Nanobody design against a cytidyltransferase-like protein

The target was a cytidyltransferase-like domain-containing protein from a marine sediment metagenome.

Target sequence: MAGVPVVNLKVGYVFVVADLFHAGQLRHLRMAKKLCDFLIVGILSNEAVASYKRETIMPFDERVDLINALDFVDMVVRQDDRDPTETLKRLTEDGWHIDLLIHADDWSEIPGSDYIKSIGGRVARTPYGTSLTSTTKIIEKIRGKKE

Starting nanobody, numbered sequentially along the chain: QVQLQESGGGLVQAGGSLRLSCAASGGTSRIVAMAWFRQAPGKAREFAAGIQRVRGRTDYEDSVKGRFTISRDNAKNTMYLQMNSLKPEDTAVYYCAAAGVYVPKGGMRESDADYWGKGTQVTVSS

A model of the two together, with the target as the first chain:
């Protein structure tokens, strides 16, 4: 190798809150990894989550710790908005060529889609399955509400 | 939990050198980025130098670029700051900081740092 790095890896970006991490979130991340060679996970900051839903149960650094423990996750970044656009721009400015913005197949429009397309990338979807576990369902069950 | 312990601070004459160390313990696999911040008397704490696991990228504040060198010994879980050609304006408390996330270009912000050391005093006399 004459000092030329291998730069043809497919880079995927997926974003999550990862609060009360459960098997449904894990399956989503595993499916996202199958679509790319290098998986970047954006984790929403406490402020980003609070701006549109309830405060997280787990602090940001603990949510990060959980995701970093997954051996198929290649890089974790902080995402300060529900919309990943600014995070994607910063990564692009830092020399990352992000090929895929990955999201579950449960929304008609995915935040960040316009930006990722503008830089030559694509949106990819993972199958949305009915999960027996969700953060909302966990909270409801702890409070004694039947599902 | 992750603990950061700085050492190597002290009093030095202008033009001199110091080497700061930051030893990390207690779950160091969580650490992806480390940085030195400094707080001069009466001023806000500011980023000085940072180093990241991914691509080994280093970042420096303009006022220290060329004089300070950040490095990391992964086997010892220790970050170093070699400070050369020290000036009185480098006088500050130097803090080690660490983050579990990749930090994009521009250096670590205080909001990115999850863990902090207690700081070590560096005093540069004229």
């Amino acid at each position: 190798m004459a000092g030329v790095p291998v730069v043809n890896l497919k880079v995927g970006y997926v974003f999550v809150v990862a609060d009360l991490f459960h098997a449904g979130q894990l399956r989503h991340l595993r499916m996202a990894k199958k679509l790319c060679d290098f998986l970047i996970v954006g984790i929403l900051s406490n402020e980003a989550v609070a701006s549109y839903k309830r405060e997280t149960i787990m602090p940001f650094d603990e949510r990060v710790d959980l995701i970093n423990a997954l051996d198929f996750v290649d890089m974790v970044v902080r995402q300060d908005d529900r919309d990943p656009t600014e995070t994607l721009k910063r990564l692009t400015e830092d020399g990352w060529h992000i090929d895929l913005l990955i999201h579950a197949d449960d929304w008609s429009e995915i935040p960040g889609s316009d930006y990722i397309k503008s830089i030559g990338g694509r949106v990819a979807r993972t199958p949305y399955g009915t999960s027996l576990t969700s953060t909302t369902k966990i909270i409801e069950k702890i409070r004694g509400k039947k599902e | 939990q992750v603990q950061l312990q700085e050492s190597g601070g002290g009093l030095v004459q202008a033009g001199g050198s110091l080497r700061l160390s930051c030893a990390a313990s207690g779950g160091t696999s969580r650490i992806v980025a480390m940085a030195w911040f400094r707080q001069a008397p009466g001023k806000a704490r500011e980023f000085a130098a940072g180093i990241q696991r991914v691509r080994g990228r280093t970042d420096y504040e303009d006022s220290v670029k060329g004089r300070f060198t950040i490095s990391r010994d992964n086997a010892k879980n220790t970050m170093y700051l070699q400070m050369n050609s020290l000036k009185p304006e480098d006088t500050a408390v130097y803090y080690c900081a660490a983050a579990g996330v990749y930090v994009p270009k521009g250096g670590m912000r205080e909001s990115d740092a999850d863990y902090w050391g207690k700081g070590t005093q560096v005093t540069v006399s004229s």

All structures and outcomes were computed from models of the interface, and none was measured.

Where p.Val103Thr was made in CDR3, the binder's predicted affinity slipped. Neither side chain steadily touched the target, so any effect was probably indirect. Elsewhere, binder Arg30 lost its packing and salt bridge with target Asp65, although binder Asp112 gained a salt bridge with target Arg78.

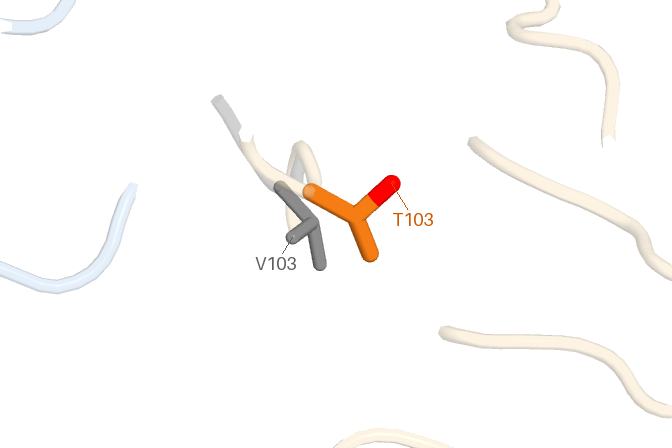
Close-up of p.Val103Thr, with the old side chain gray and the new one orange; target residues, blue in these views, are too distant to appear. Each close-up shows one of several predicted models, with close polar atoms joined by dashes; only those that persist from model to model count as bonds in the text.

Grafting p.Arg55Gly onto the current lead, still the starting design, greatly loosened its modelled grip. This CDR2 arginine had rested against target Trp96. Glycine had no side chain to cover that ring, and the complex could not be modelled reliably.

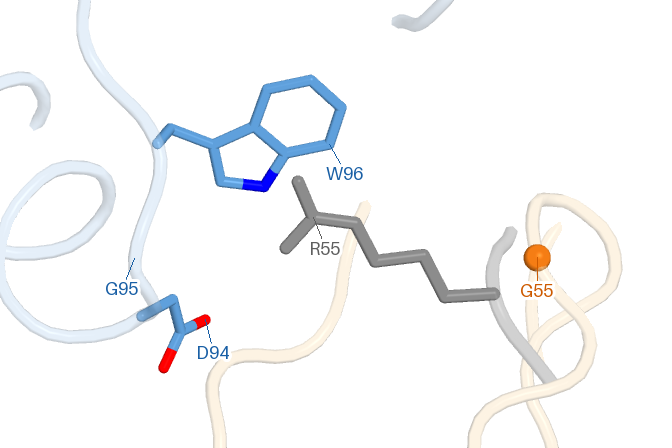
p.Arg55Gly beside target Asp94, Gly95 and Trp96.

In the next step, p.Asp114Asn rendered the binder no more or less sticky in prediction. The CDR3 aspartate had lain against target Asp61, which asparagine only grazed. Removing an acid from beside another acid brought no evident benefit, and Asp114 stayed.

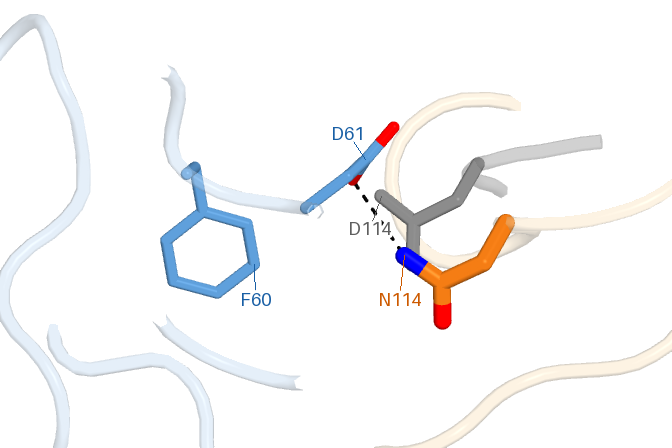
p.Asp114Asn near target Phe60 and Asp61.

With p.Tyr102Leu, computed affinity fell steeply. This CDR3 tyrosine had nestled among target Met75, Val77, Leu91, Asp94 and Trp96, hydrogen bonding to Asp94 and Trp96 and pairing its backbone with that of target Val76. Leucine kept hydrophobic character but lacked the ring and hydroxyl, and no dependable binding arrangement emerged.

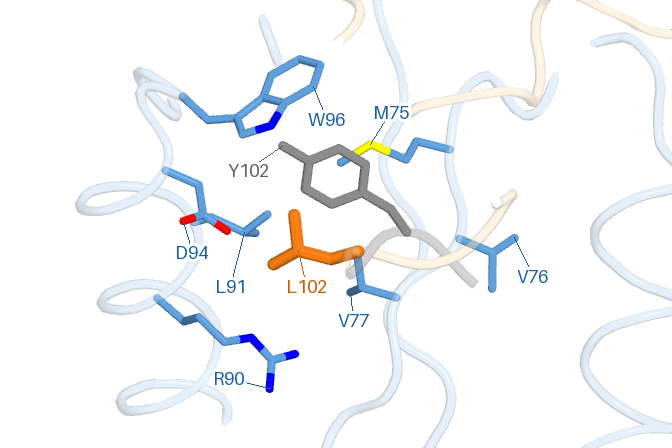
p.Tyr102Leu among target Met75, Val77, Leu91, Asp94 and Trp96.

Introducing p.Arg55Tyr severely weakened the predicted hold, leaving the binder's placement uncertain. A ring might have been expected to suit target Trp96, where the arginine had packed, and the contacts did not explain why this one did not.

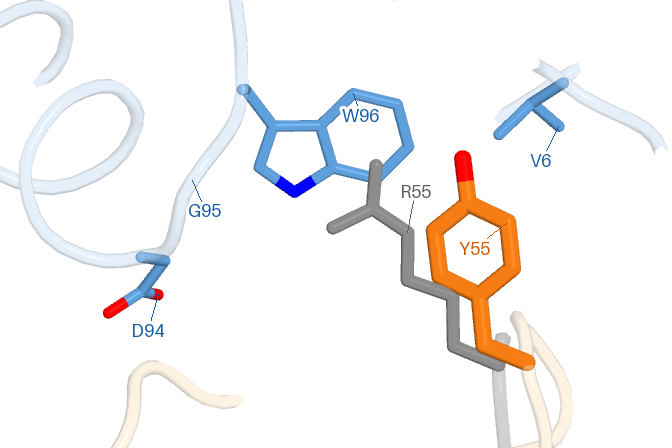
p.Arg55Tyr near target Val6, Asp94, Gly95 and Trp96.

The replacement p.Tyr102Ile made the modelled binder far less sticky, with no credible docked structure. Like leucine, isoleucine could offer no side-chain hydrogen bond to target Asp94 or Trp96, suggesting that hydrophobic bulk alone was insufficient.

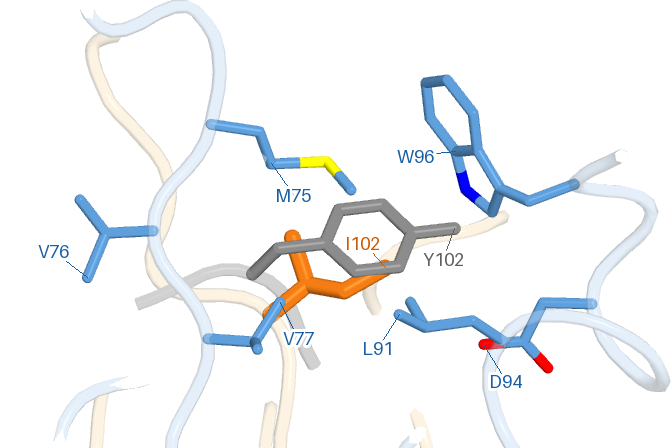
p.Tyr102Ile among target Met75, Val77, Leu91, Asp94 and Trp96.

Where p.Tyr102Ala/p.Tyr115Gln was made, predicted affinity dropped sharply and the binding geometry was unresolved. Binder Tyr115, also in CDR3, had only brushed target Asp61. Removing the extensively engaged Tyr102 side chain was the likelier cause, though the replacements were not tested separately.

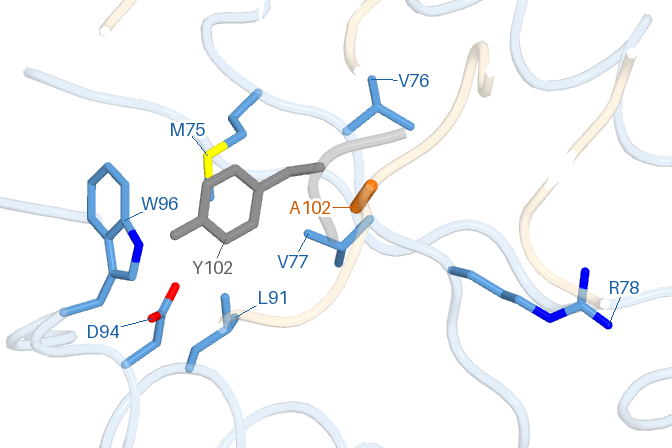
p.Tyr102Ala, laid onto the earlier design's pose, with target Met75, Val77, Asp94 and Trp96.

Putting p.Tyr102Gly into the current lead greatly loosened its computed grip, again without a trustworthy complex. Glycine could in principle still pair with the backbone of target Val76, but it gave up all the side-chain contacts and probably made the loop more flexible.

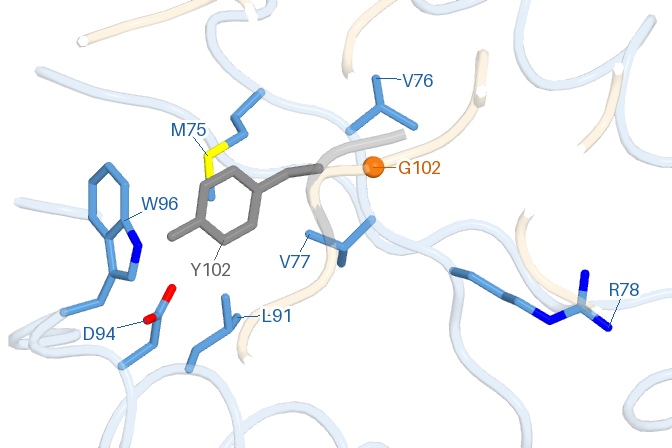
p.Tyr102Gly, laid onto the earlier design's pose, with target Met75, Val76, Asp94 and Trp96.

In the following step, p.Val54Tyr rendered the binder stickier in prediction and was carried forward. The CDR2 valine had touched target Met75 and Trp96, whereas tyrosine packed only against Met75, and binder Arg57 lost its salt bridge to target Asp94. A broad ring may have covered the methionine better, but the contacts alone did not account for the gain.

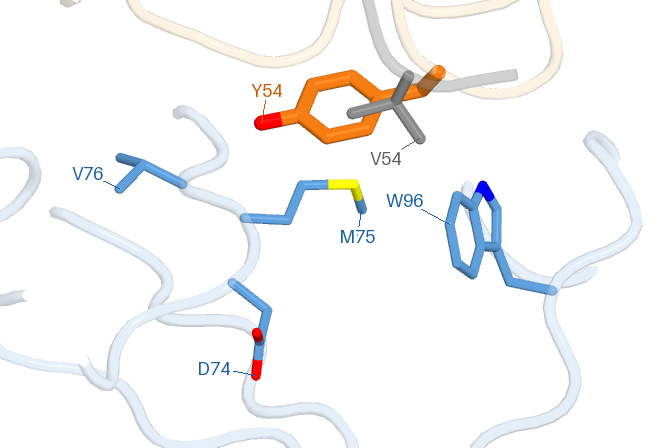
p.Val54Tyr beside target Asp74, Met75, Val76 and Trp96.

With p.Lys105Gly, modelled affinity was preserved. This CDR3 position hydrogen bonded to target Asp94 through its backbone, which glycine could do as well. The binder shifted, bringing its Tyr54 against target Phe38 and drawing its Asp114 away from target Asp61. The current lead kept Lys105.

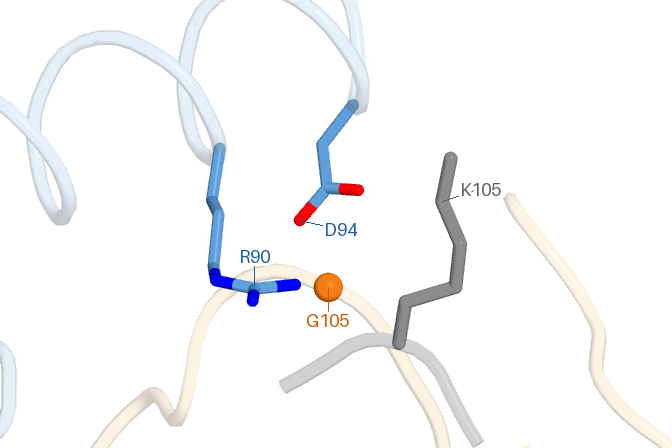
p.Lys105Gly near target Arg90 and Asp94, with the old binder laid onto the new pose.

Grafting p.Tyr102Phe onto the current lead drastically loosened its predicted grip, and no reliable complex was found. Phenylalanine retained the ring and lacked only the hydroxyl. This pointed to the hydrogen bonds with target Asp94 and Trp96 as a requirement that packing could not replace.

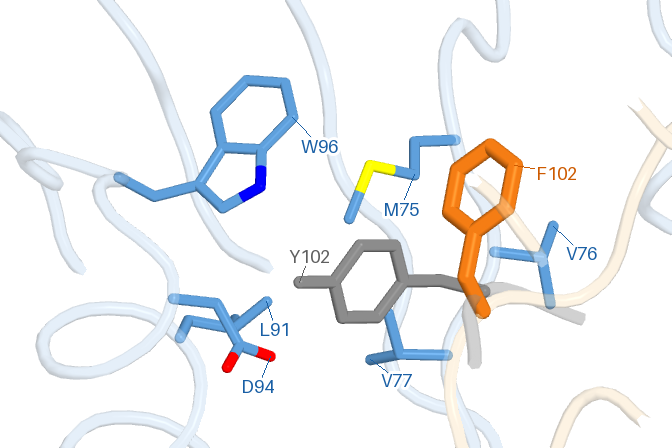
p.Tyr102Phe among target Met75, Val77, Leu91, Asp94 and Trp96.

The pair p.Tyr102Phe/p.Ser111Thr left the modelled binder much less sticky and without a settled position. Binder Ser111, in CDR3, had bonded to target Arg78 through its backbone. Threonine there did not rescue the phenylalanine variant, and its own effect remained unknown.

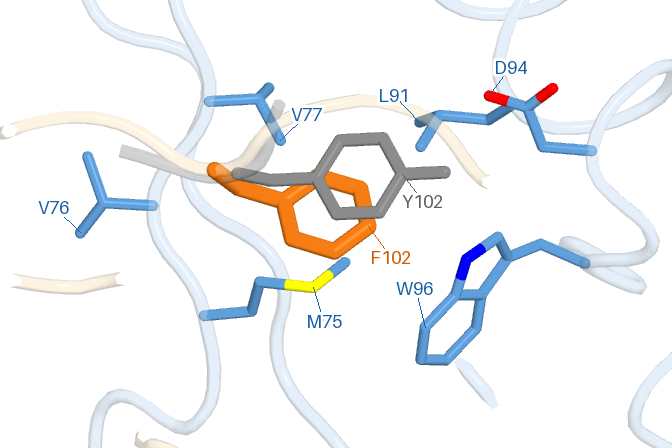
p.Tyr102Phe with target Met75, Val76, Asp94 and Trp96.

Where p.Arg30Lys was made in CDR1, predicted affinity climbed, and the variant became the current lead. Arginine had formed a salt bridge with target Asp65. Lysine still packed against target Asn68 but now hydrogen bonded to the backbones of target Asn68, Leu70 and Val73, whose carbonyls plausibly suited its compact ammonium group.

The binder also shifted, so the benefit may have been distributed. Its Tyr54 reached target Phe38 and Trp96, and its Arg57 regained target Asp94, while its Tyr102 lost the bond to Trp96 and its Arg109 the salt bridge to target Asp80.

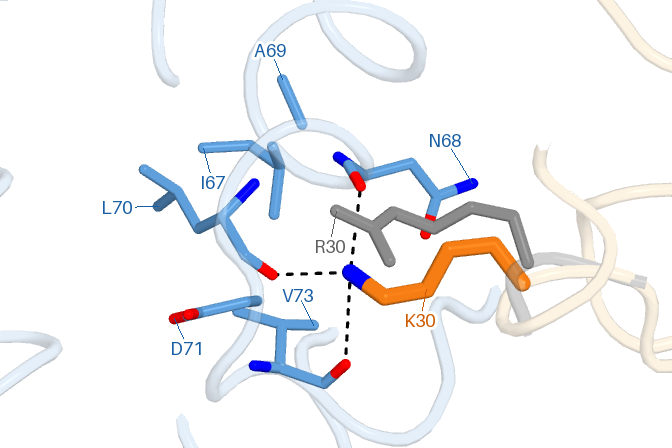
p.Arg30Lys near target Asn68, Leu70 and Val73, with the old binder laid onto the new pose.

Adding p.Arg57Lys/p.Tyr102Gly to the current lead greatly weakened its computed hold, with no convincing bound arrangement. Lysine kept the charge that CDR2 Arg57 had paired with target Asp94. Since glycine at 102 had already been very damaging alone, this step said little about position 57.

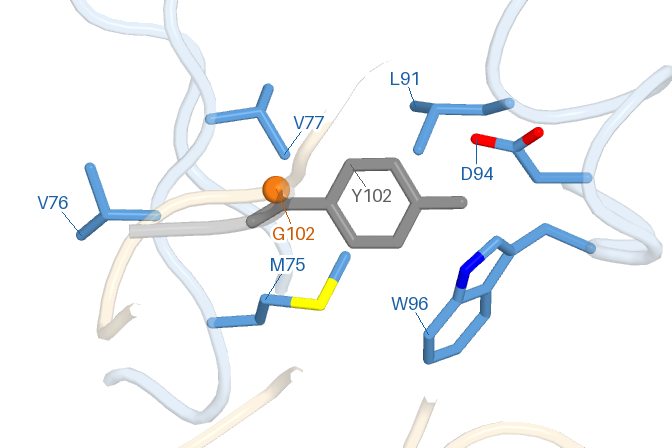
p.Tyr102Gly among target Met75, Val77, Leu91, Asp94 and Trp96.

In another step, p.Arg53Phe/p.Gly100Asp rendered the binder far less sticky in prediction. CDR2 position 53 had no consistent target contact before or after. In CDR3, Asp100 kept glycine's backbone bond to target Asn68 but brought a negative charge close to target Asp65, and binder Arg55 lost its packing on target Trp96. Repulsion was a plausible cause, although neither replacement was tried alone.

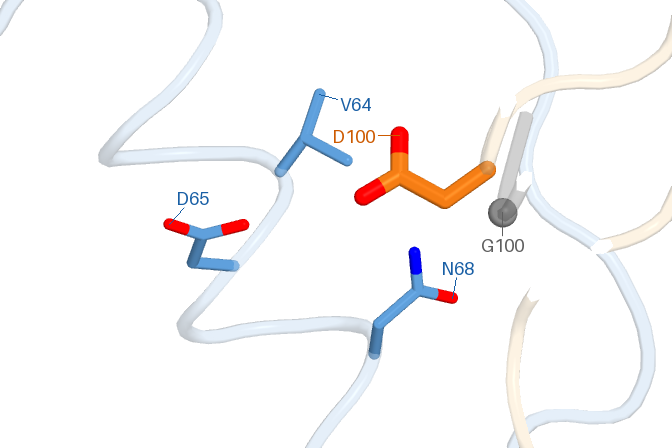
p.Gly100Asp beside target Val64, Asp65 and Asn68.

With p.Lys30Ile, predicted affinity held about level. Isoleucine surrendered lysine's bonds to the target backbone but still packed against target Asn68, and its own backbone bonded to target Asp65. The binder shifted and its Tyr102 recovered the bond to target Trp96, perhaps in compensation. Lys30 was retained, though it appeared dispensable.

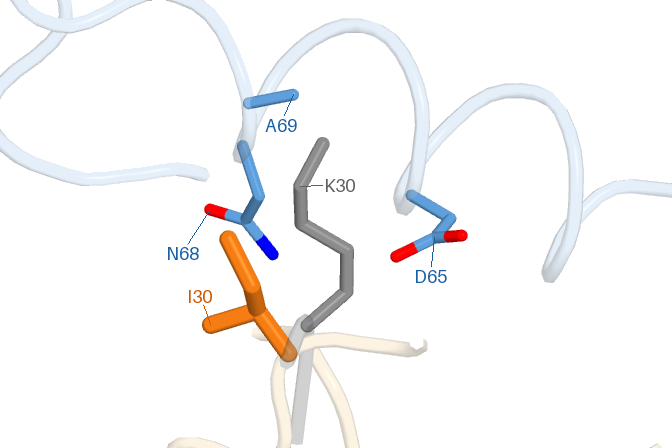
p.Lys30Ile near target Asp65, Asn68 and Ala69, with the old binder laid onto the new pose.

Grafting p.Pro104Tyr onto the current lead left its modelled grip essentially unchanged. The CDR3 proline had touched target Arg90, and tyrosine extended that packing to target Leu91 and Asp94. However, the binder moved, its Lys30 losing target Leu70 and Val73 and its Tyr54 losing target Phe38. Gains and losses may have cancelled, and Pro104 stayed.

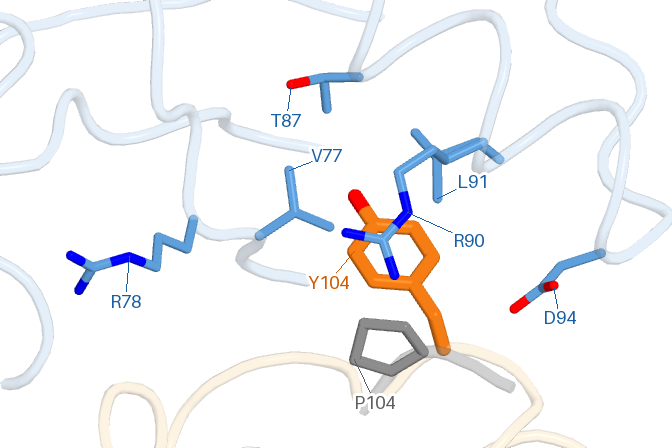
p.Pro104Tyr near target Arg90, Leu91 and Asp94.

Together, p.Arg55Trp/p.Val103Thr rendered the binder stickier in prediction, and both were kept. Arg55 had lain against target Gly95 and Trp96 and bonded to the Gly95 backbone. Tryptophan gave up that bond but spread across target Val6, Val7, Asp94, Gly95 and Trp96, while Thr103 only skimmed Asp94. Binder Tyr102 regained its bond to target Trp96, and binder Lys105 formed a salt bridge with target Glu93.

The broad indole seemed the likelier contributor, since threonine alone had been unfavorable in the starting design. Tryptophan was never tested alone, however, and tyrosine's result at 55 showed that not every ring would serve.

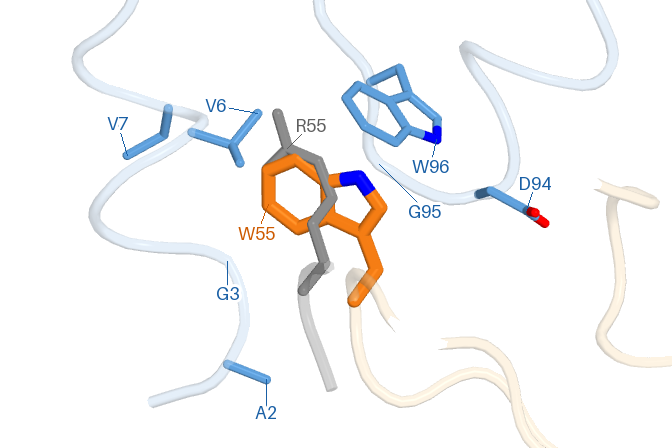
p.Arg55Trp beside target Val6, Val7, Asp94, Gly95 and Trp96.

The best design overall carried p.Arg30Lys/p.Val54Tyr/p.Arg55Trp/p.Val103Thr. It was predicted to bind far better than the starting nanobody, with a confidently modelled interface.

Final sequence: QVQLQESGGGLVQAGGSLRLSCAASGGTSKIVAMAWFRQAPGKAREFAAGIQRYWGRTDYEDSVKGRFTISRDNAKNTMYLQMNSLKPEDTAVYYCAAAGVYTPKGGMRESDADYWGKGTQVTVSS

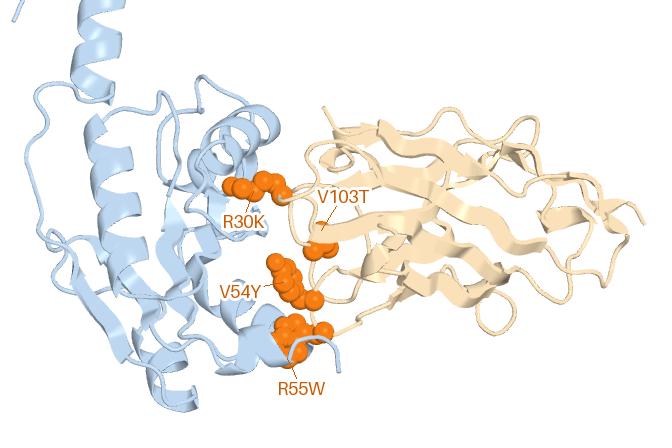
The whole final complex, with the target pale blue, the binder pale orange and the side chains that differ from the start as orange spheres.

Above all, the predictions favored tyrosine at binder position 102, with its ring among target Met75, Val77, Leu91 and Trp96, its backbone paired with Val76, and its hydroxyl available to Asp94 and Trp96. Beside it, binder Val101, never varied, covered target Phe60, Val64 and Val77. In CDR2 they favored large aromatics, with Tyr54 against target Phe38 and Met75, and Trp55, as tested alongside Thr103, over target Val6, Val7 and Trp96. At binder position 30, lysine facing the target backbone around Asn68 was preferred to arginine, though isoleucine did about as well.

Binder positions 104, 105 and 114 tolerated the replacements tried, without predicted gain. The models argued against every tested alternative to Tyr102, even phenylalanine, against glycine or tyrosine at 55 and, more tentatively, against an acid at 100 next to target Asp65.